# Editing a nanobody against a DUF192 domain

The surface this nanobody covers is mostly a loop rich in aromatic residues and prolines, flanked by a short stretch of helix, part of a strand and a second loop. It belongs to a DUF192 domain-containing protein from candidate phyla bacteria.

Target sequence: MATALAFWGHTFIPATPAVDIGRVHIPVEIARDDASLQKGLSGRVSLDPEKGMLFVFPKPDIYPFWMPDMYFPIDIIWINSGYVVDITADVPNDFDPHNPKFYAPKTPVQYVLEVNAGFARTQNINIGDKAVLRI

Starting nanobody: QVQLVESGGGLVQAGDSLRLSCAASGLTVSTYAMGWFRQAPGREREFVASINPLDITKYGTDSVKGRFAISRDNAKNTMYLQMNSLKPEDTAVYYCAAGPRFSGIGDYKYWGQGTQVTVSS

Predicted complex (target, then binder):
Amino acid sequence: MATALAFWGHTFIPATPAVDIGRVHIPVEIARDDASLQKGLSGRVSLDPEKGMLFVFPKPDIYPFWMPDMYFPIDIIWINSGYVVDITADVPNDFDPHNPKFYAPKTPVQYVLEVNAGFARTQNINIGDKAVLRI
Amino acid sequence: QVQLVESGGGLVQAGDSLRLSCAASGLTVSTYAMGWFRQAPGREREFVASINPLDITKYGTDSVKGRFAISRDNAKNTMYLQMNSLKPEDTAVYYCAAGPRFSGIGDYKYWGQGTQVTVSS
Repeated sequence: MATALAFWGHTFIPATPAVDIGRVHIPVEIARDDASLQKGLSGRVSLDPEKGMLFVFPKPDIYPFWMPDMYFPIDIIWINSGYVVDITADVPNDFDPHNPKFYAPKTPVQYVLEVNAGFARTQNINIGDKAVLRI
Repeated sequence: QVQLVESGGGLVQAGDSLRLSCAASGLTVSTYAMGWFRQAPGREREFVASINPLDITKYGTDSVKGRFAISRDNAKNTMYLQMNSLKPEDTAVYYCAAGPRFSGIGDYKYWGQGTQVTVSS
């Protein structure tokens, strides 16, 4: 039909990147390039209570996460193959550069979601939940 | 300035052992992904072994698995490659390399200048 083909009949607002875990919609910033993957949320004074940062890796692996220059505690939600496969809750912002502590999933993951501490509990996010990436 | 300096290479007989060392300065081996690569004449550089900050190790081919062991000493800021049961096909220049903690095979940013390992029959 010429009208349907000649006019893209929807006004599209570009979708903000997000992760849907069950019914929970979580707008995210994307860390995908080398610089953003290494920096993450370091140096931020705060993170919006409803938002997160999604780390996008080129392949599944056991990636070592740490907390240098963090000003707030986080939950780390480990995602692979469209599911939450692990959760590291209430990671404190008490990094000691003389004794660095690393956090890792129990199995390989390609995606990692960082949110404010307590978010997973408050939103009832659990291991096994379906995670849909809107990126 | 980051420097990686390999040592411990040399000429040995088949069946011998060698331990290579990679002394690092300008970075901390405990928080970087560290790796060993090798290159024989006329061949592409080959991944040998890696160790990440979680002490997770990976090995390249079946030919090295079980014979080689990667490790590090954080107090000395040094990475090692223990090479046992050496074969003539292990003859190569061995390079140490380092990348940010998320680096995989092929993503390493810093490289040493290499140490020659020659294994004769």

All structures here are modeled, so read every effect on binding as a prediction, not a measurement. Numbering is sequential along each chain, with no antibody scheme. Each step edits the template, meaning the best design so far. Edits always refer to the binder; note that both starting chains have a Pro100 and a Phe102.

## Step 1: P53L and F102I

In CDR2, the binder's Pro53 rests on target Pro64 and Phe102. In CDR3, its own Phe102 nestles among target Leu37, Gln38, Phe57, Tyr63, Pro64 and Phe65. The way I see it, replacing both is a large predicted loss for binding.

No reliable pose emerges, and the template stays. Isoleucine probably cannot fill the space of a flat ring, and losing proline may loosen CDR2.

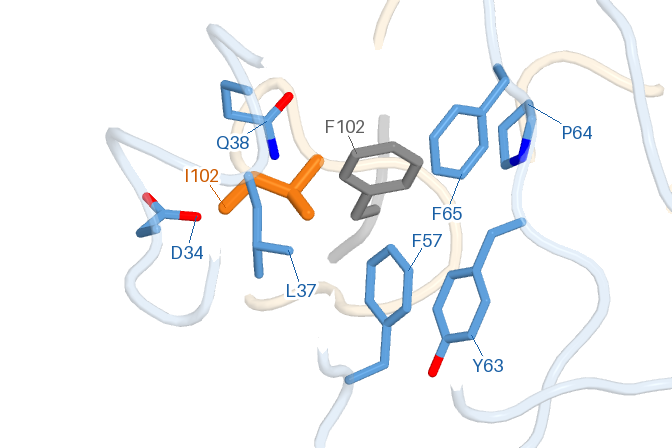
F102I, overlaid on the template's pose, near target Leu37, Phe57, Tyr63 and Phe65, with the old side chain gray, the new one orange and target residues blue. Throughout, dashed lines are the polar contacts of just the one model drawn; the text counts only contacts that most of the models share.

## Step 2: A33N and P100D

The binder's Ala33, in CDR1, has no lasting target contact, while its Pro100, in CDR3, lies against target Gln38. The edited binder is predicted to hold the target more tightly than the template does.

Asp100 keeps that packing and adds a hydrogen bond to Gln38, which plausibly outweighs its nearness to the like-charged target Asp34. Asn33 makes no steady contact but could act indirectly. Both edits enter the template.

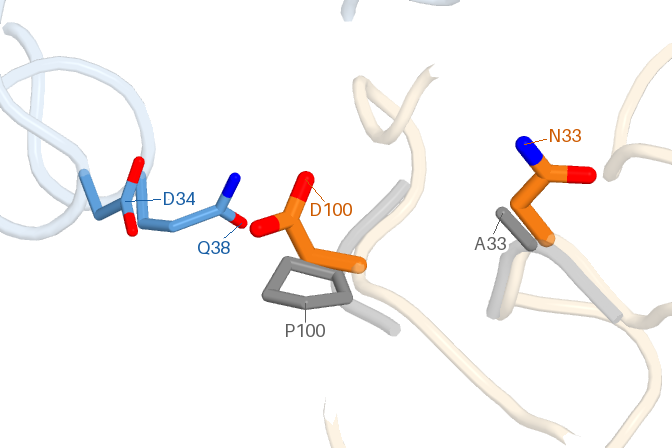
P100D and A33N, with target Asp34 and Gln38.

## Step 3: T31D and D100G

The binder's Thr31, in CDR1, touches target Trp66 and Phe102, and its Asp100 bonds to target Gln38. For this variant, predicted affinity is far lower than the template's.

The model cannot place it confidently. A carboxylate is a poor partner for aromatic faces, and glycine gives up the side-chain hydrogen bond, so either edit could be responsible.

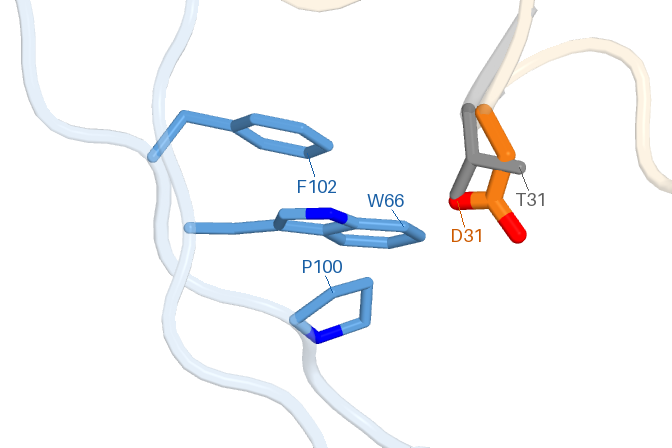
T31D, overlaid on the template's pose, beside target Trp66, Pro100 and Phe102.

## Step 4: T31F and D100Y

The same binder positions, facing target Trp66 and Phe102 on one side and Gln38 on the other, now receive rings. Modeled binding strength seems far below the template's.

There is no trustworthy pose to inspect. Aromatic neighbors do not guarantee room for another ring, and either bulky side chain may crowd the interface.

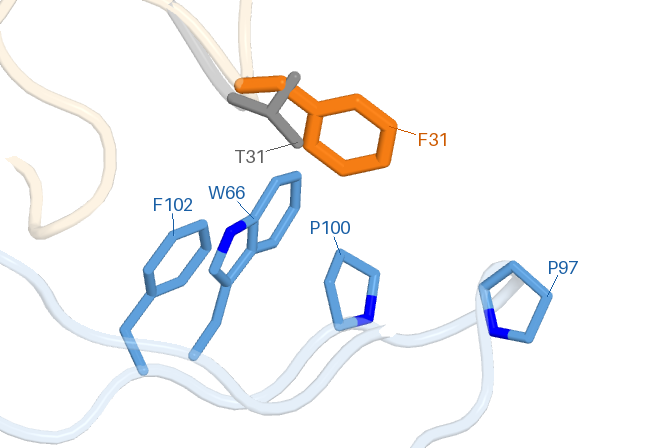
T31F, overlaid on the template's pose, with target Trp66, Pro97, Pro100 and Phe102.

## Step 5: K58D and R101K

The binder's Lys58, in CDR2, forms a salt bridge with target Asp61. Its Arg101, in CDR3, hydrogen-bonds to target Gln38 and the Pro64 backbone while lying against Pro64 and Trp66. I read this pair as a heavy loss for predicted binding.

The pose becomes uncertain. Asp58 would put one acid opposite another. Lysine keeps arginine's charge but lacks its flat guanidinium group, which can donate several hydrogen bonds at once.

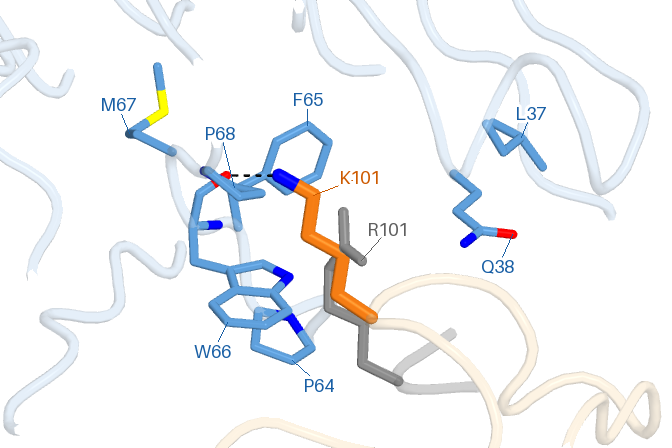
R101K, with target Gln38, Pro64 and Trp66.

## Step 6: T31Y and R101Y

Tyrosines replace binder Thr31 and Arg101, which both touch target Trp66. The result is expected to be a much looser binder than the template.

No dependable complex is found. Two large rings may compete for space near Trp66, and tyrosine is unlikely to reproduce arginine's pair of hydrogen bonds.

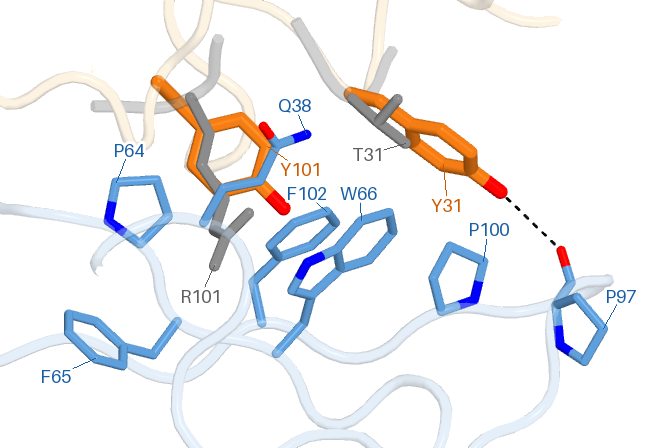
R101Y and T31Y, with target Gln38, Pro64, Trp66 and Phe102.

## Step 7: L54V and I105V

The binder's Leu54, in CDR2, contacts target Pro64 and Ala104; its Ile105, in CDR3, has no regular target partner. With valine at both, computed affinity is higher than the template's.

Val54 keeps both contacts and also touches target Phe102, while binder Asn52 gains a hydrogen bond to the backbone of target Ile62. The shorter side chain may let CDR2 settle closer, although Val105, still without steady contact, could contribute. Both edits are carried forward.

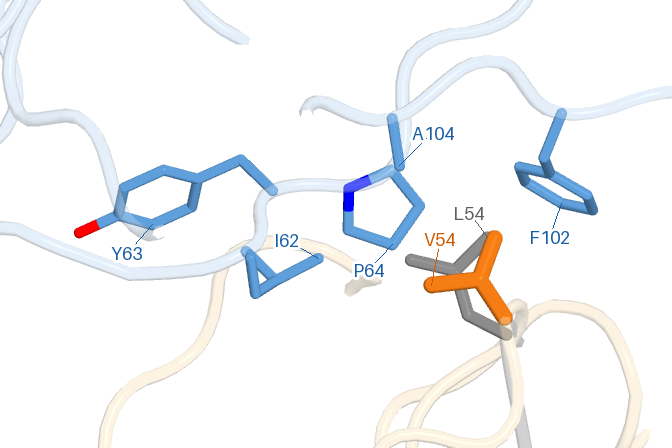
L54V, with target Pro64, Phe102 and Ala104.

## Step 8: N52W and K58R

In CDR2, Asn52 bonds to the backbone of target Ile62, and Lys58 pairs with target Asp61. Predicted binding for the variant looks much weaker than for the template.

Arg58 preserves the salt bridge. Trp52 leans on target Pro64 but loses the hydrogen bond, and the binder's Phe102 slips off Pro64. That suggests tryptophan is too bulky here, though the edits are not separated.

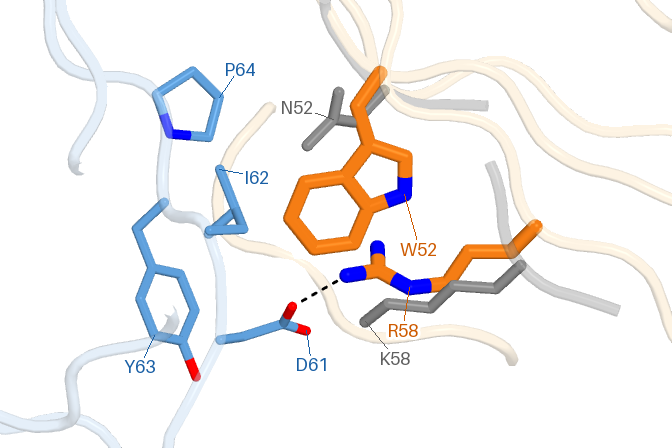
N52W and K58R, with target Asp61, Ile62 and Pro64.

## Step 9: S30F and F102Y

The binder's Ser30, in CDR1, only grazes target Phe102, while its own Phe102 sits among target Leu37, Phe57, Tyr63, Pro64 and Phe65. To my eye, these edits are a major predicted setback for binding.

Phe30 reaches target Pro100 and Phe102. Tyr102 picks up target Gln38 but loses Pro64. Its hydroxyl may be hard to accommodate in this largely nonpolar pocket.

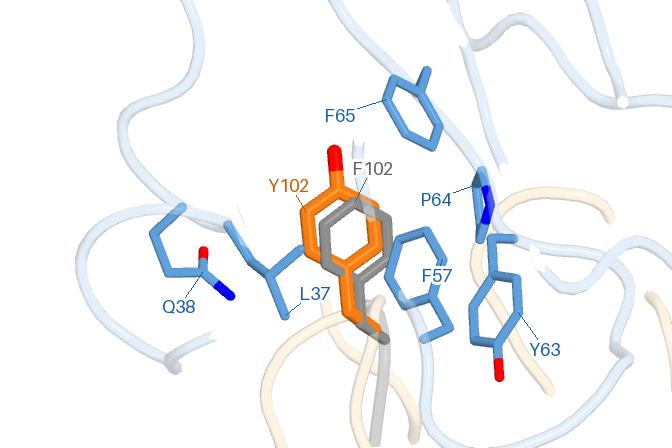
F102Y, with target Leu37, Gln38, Phe57, Tyr63, Pro64 and Phe65.

## Step 10: D100R and R101P

Binder Asp100 and Arg101 both hydrogen-bond to target Gln38, and Arg101 also engages Pro64 and Trp66. This variant is modeled as binding far more loosely than the template.

Arg100 merely touches Gln38, and Pro101 touches only Pro64. Both residues' hydrogen bonds are gone, and binder Asp107 now sits near target Asp34. Moving the arginine along by one position apparently cannot replace its interactions.

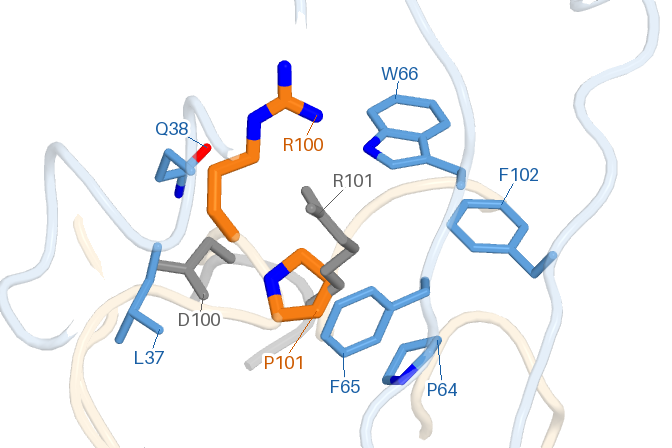
R101P and D100R, with target Gln38, Pro64 and Trp66.

## Step 11: V54L and R101P

Binder Val54, on target Pro64, Phe102 and Ala104, reverts to leucine, and proline replaces Arg101, the partner of target Gln38, Pro64 and Trp66. Expected affinity falls far below the template's.

The model settles on no convincing pose. Earlier templates docked with Leu54, so proline, which cannot donate hydrogen bonds, is the likelier cause.

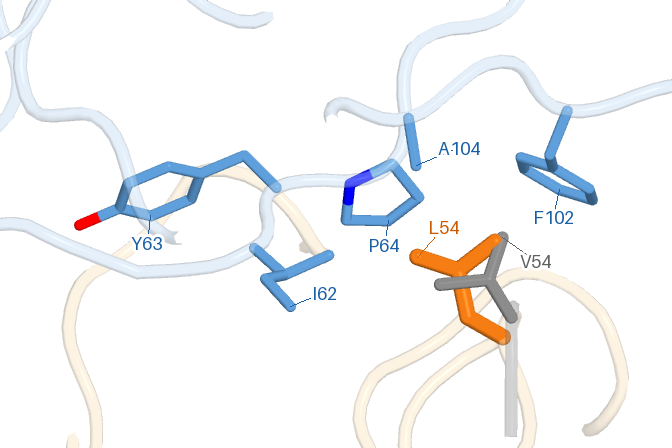
V54L, with target Pro64, Phe102 and Ala104.

## Step 12: S30F and R101V

Binder Ser30 brushes target Phe102, while Arg101 spans target Gln38, Pro64 and Trp66. Computed binding strength appears much lower than for the template.

Phe30 lies on target Pro100. Val101 keeps only Pro64, and the binder's Phe102 trades Pro64 for Gln38. A short hydrocarbon side chain cannot supply arginine's hydrogen bonds, and the neighboring ring may shift as a result.

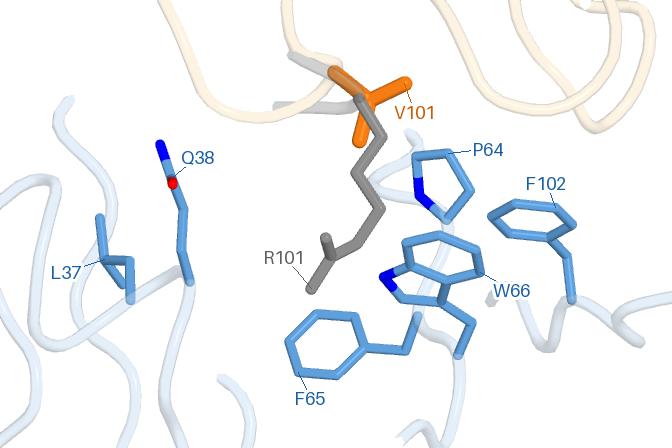
R101V, with target Gln38, Pro64 and Trp66.

## Step 13: P53I and F102M

Binder Pro53 touches target Pro64 and Phe102, and binder Phe102 occupies the pocket lined by target Phe57, Tyr63 and Phe65. As I see it, the pair costs a great deal of predicted binding.

No pose is credible. As in step 1, both replacements are hydrophobic, which suggests that shape and rigidity matter at one or both positions.

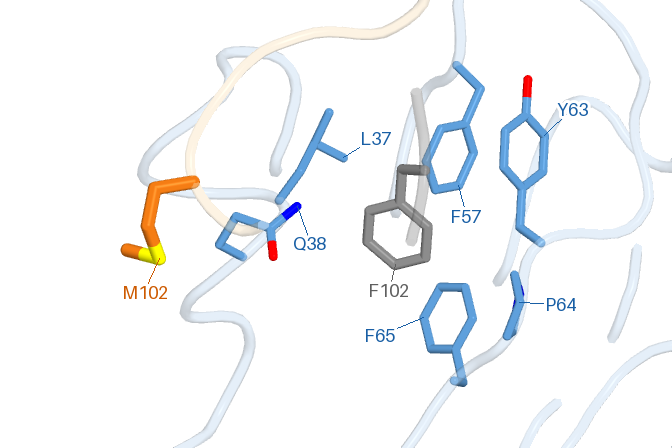
F102M, overlaid on the template's pose, with target Leu37, Phe57, Tyr63 and Phe65.

## Step 14: S30Y and I56Y

Binder Ser30 has just a glancing contact with target Phe102, and Ile56, in CDR2, rests on target Ile62. With two tyrosines, the binder is predicted to be tighter than the template.

Tyr30 lies against target Pro100, and Tyr56 keeps the Ile62 contact. Rings offer broad surfaces to such nonpolar side chains, and these positions seem to have room for them. Both edits join the template.

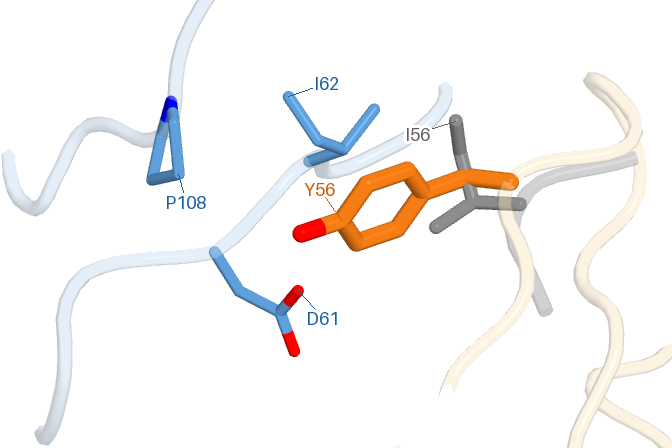
I56Y, with target Asp61, Ile62 and Pro108.

## Step 15: Y30S and F102M

Binder Tyr30, on target Pro100, returns to serine, and methionine replaces binder Phe102 in its aromatic pocket. Predicted affinity is lower than the template's.

Ser30 again only skims target Phe102. Met102 retains target Phe57 and Phe65 but loses Leu37, Tyr63 and Pro64, so it seems to fill the pocket only partly. This variant still docks, hinting that P53I added to the damage in step 13, though the templates differ.

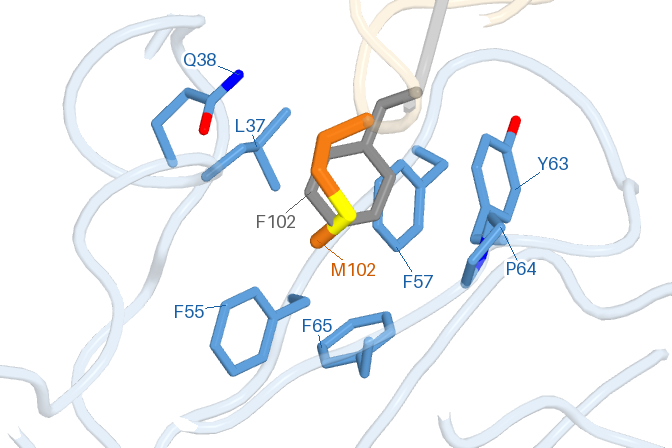
F102M, with target Leu37, Phe57, Tyr63, Pro64 and Phe65.

## Step 16: Y56I and R101P

Binder Tyr56 rests on target Ile62, and Arg101 now touches target Phe102 as well as Gln38, Pro64 and Trp66. Modeled binding seems far weaker than for the template.

The variant has no reliable placement. Ile56 served in earlier templates, so suspicion again falls mainly on the loss of arginine.

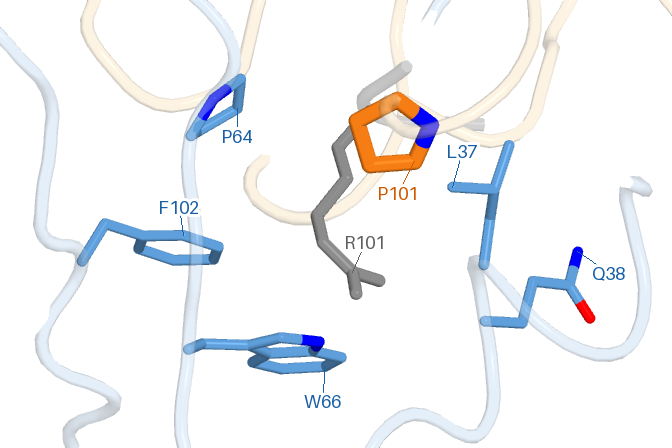
R101P, with target Gln38, Pro64, Trp66 and Phe102.

## Step 17: T31L and Y56L

Leucines replace binder Thr31, against target Trp66 and Phe102, and Tyr56, against target Ile62. I count this as a steep predicted loss for binding.

Leu31 keeps its partners and adds target Pro100, Leu56 still touches Ile62, and binder Asn52 loses its contact with target Pro64. These small changes do not explain so large a drop.

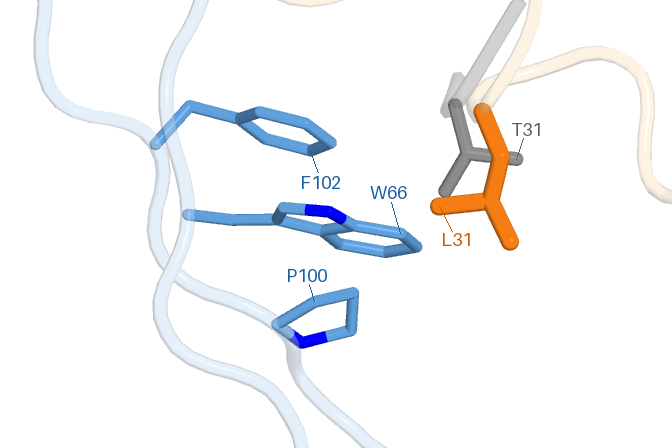
T31L, with target Trp66, Pro100 and Phe102.

## Step 18: N52F and Y56M

Binder Asn52 bonds to the backbone of target Ile62 and touches Pro64, while Tyr56 rests on Ile62. The variant is expected to bind much less tightly than the template.

Met56 still reaches Ile62, but Phe52 makes no stable contact, and binder Arg101 no longer packs against Pro64. As in step 8, a ring at 52 sacrifices the hydrogen bond, a likely part of the cost.

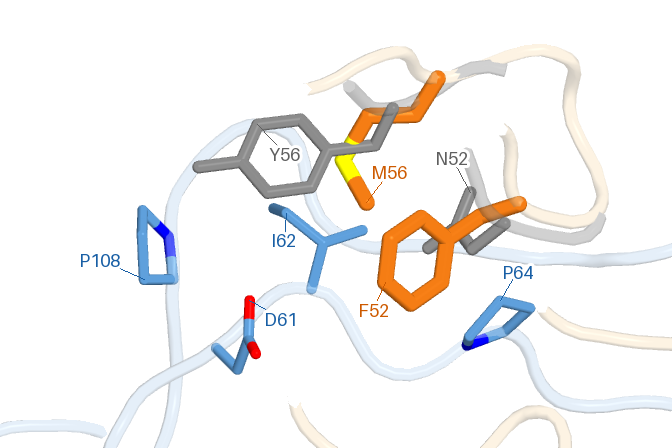
Y56M and N52F, with target Asp61, Ile62, Pro64 and Pro108.

## The final design

The best design is the one from step 14, carrying S30Y, A33N, L54V, I56Y, P100D and I105V. It has a confidently modeled interface and is predicted to bind far better than the starting nanobody.

Final nanobody: QVQLVESGGGLVQAGDSLRLSCAASGLTVYTYNMGWFRQAPGREREFVASINPVDYTKYGTDSVKGRFAISRDNAKNTMYLQMNSLKPEDTAVYYCAAGDRFSGVGDYKYWGQGTQVTVSS

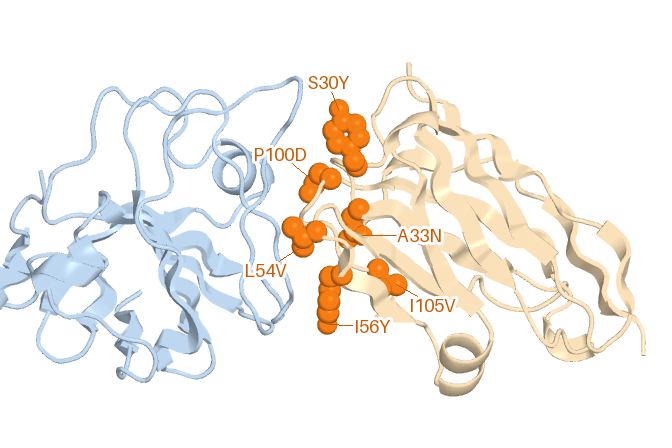
The whole final complex, with the target pale blue, the binder pale orange and side chains that differ from the start as orange spheres.

## What this target wants

The predictions favor a CDR3 with phenylalanine at 102, filling the pocket around target Phe57, Tyr63 and Phe65, and arginine at 101, bonding to target Gln38 and the Pro64 backbone. Aspartate at 100 adds another bond to Gln38.

In CDR2, they favor asparagine at 52 for the target's Ile62 backbone, compact proline and valine at 53 and 54 over target Pro64, tyrosine at 56 against target Ile62, and a positive charge at 58 opposite target Asp61. In CDR1, they favor tyrosine at 30 on target Pro100 and a small threonine at 31 beside target Trp66.

Because edits came in pairs, these single-position preferences are inferences. On that basis, the predictions argue against replacing binder Pro53, Arg101 or Phe102, even with similar residues, against bulk at 31 or 52, and against acids at 31 or 58.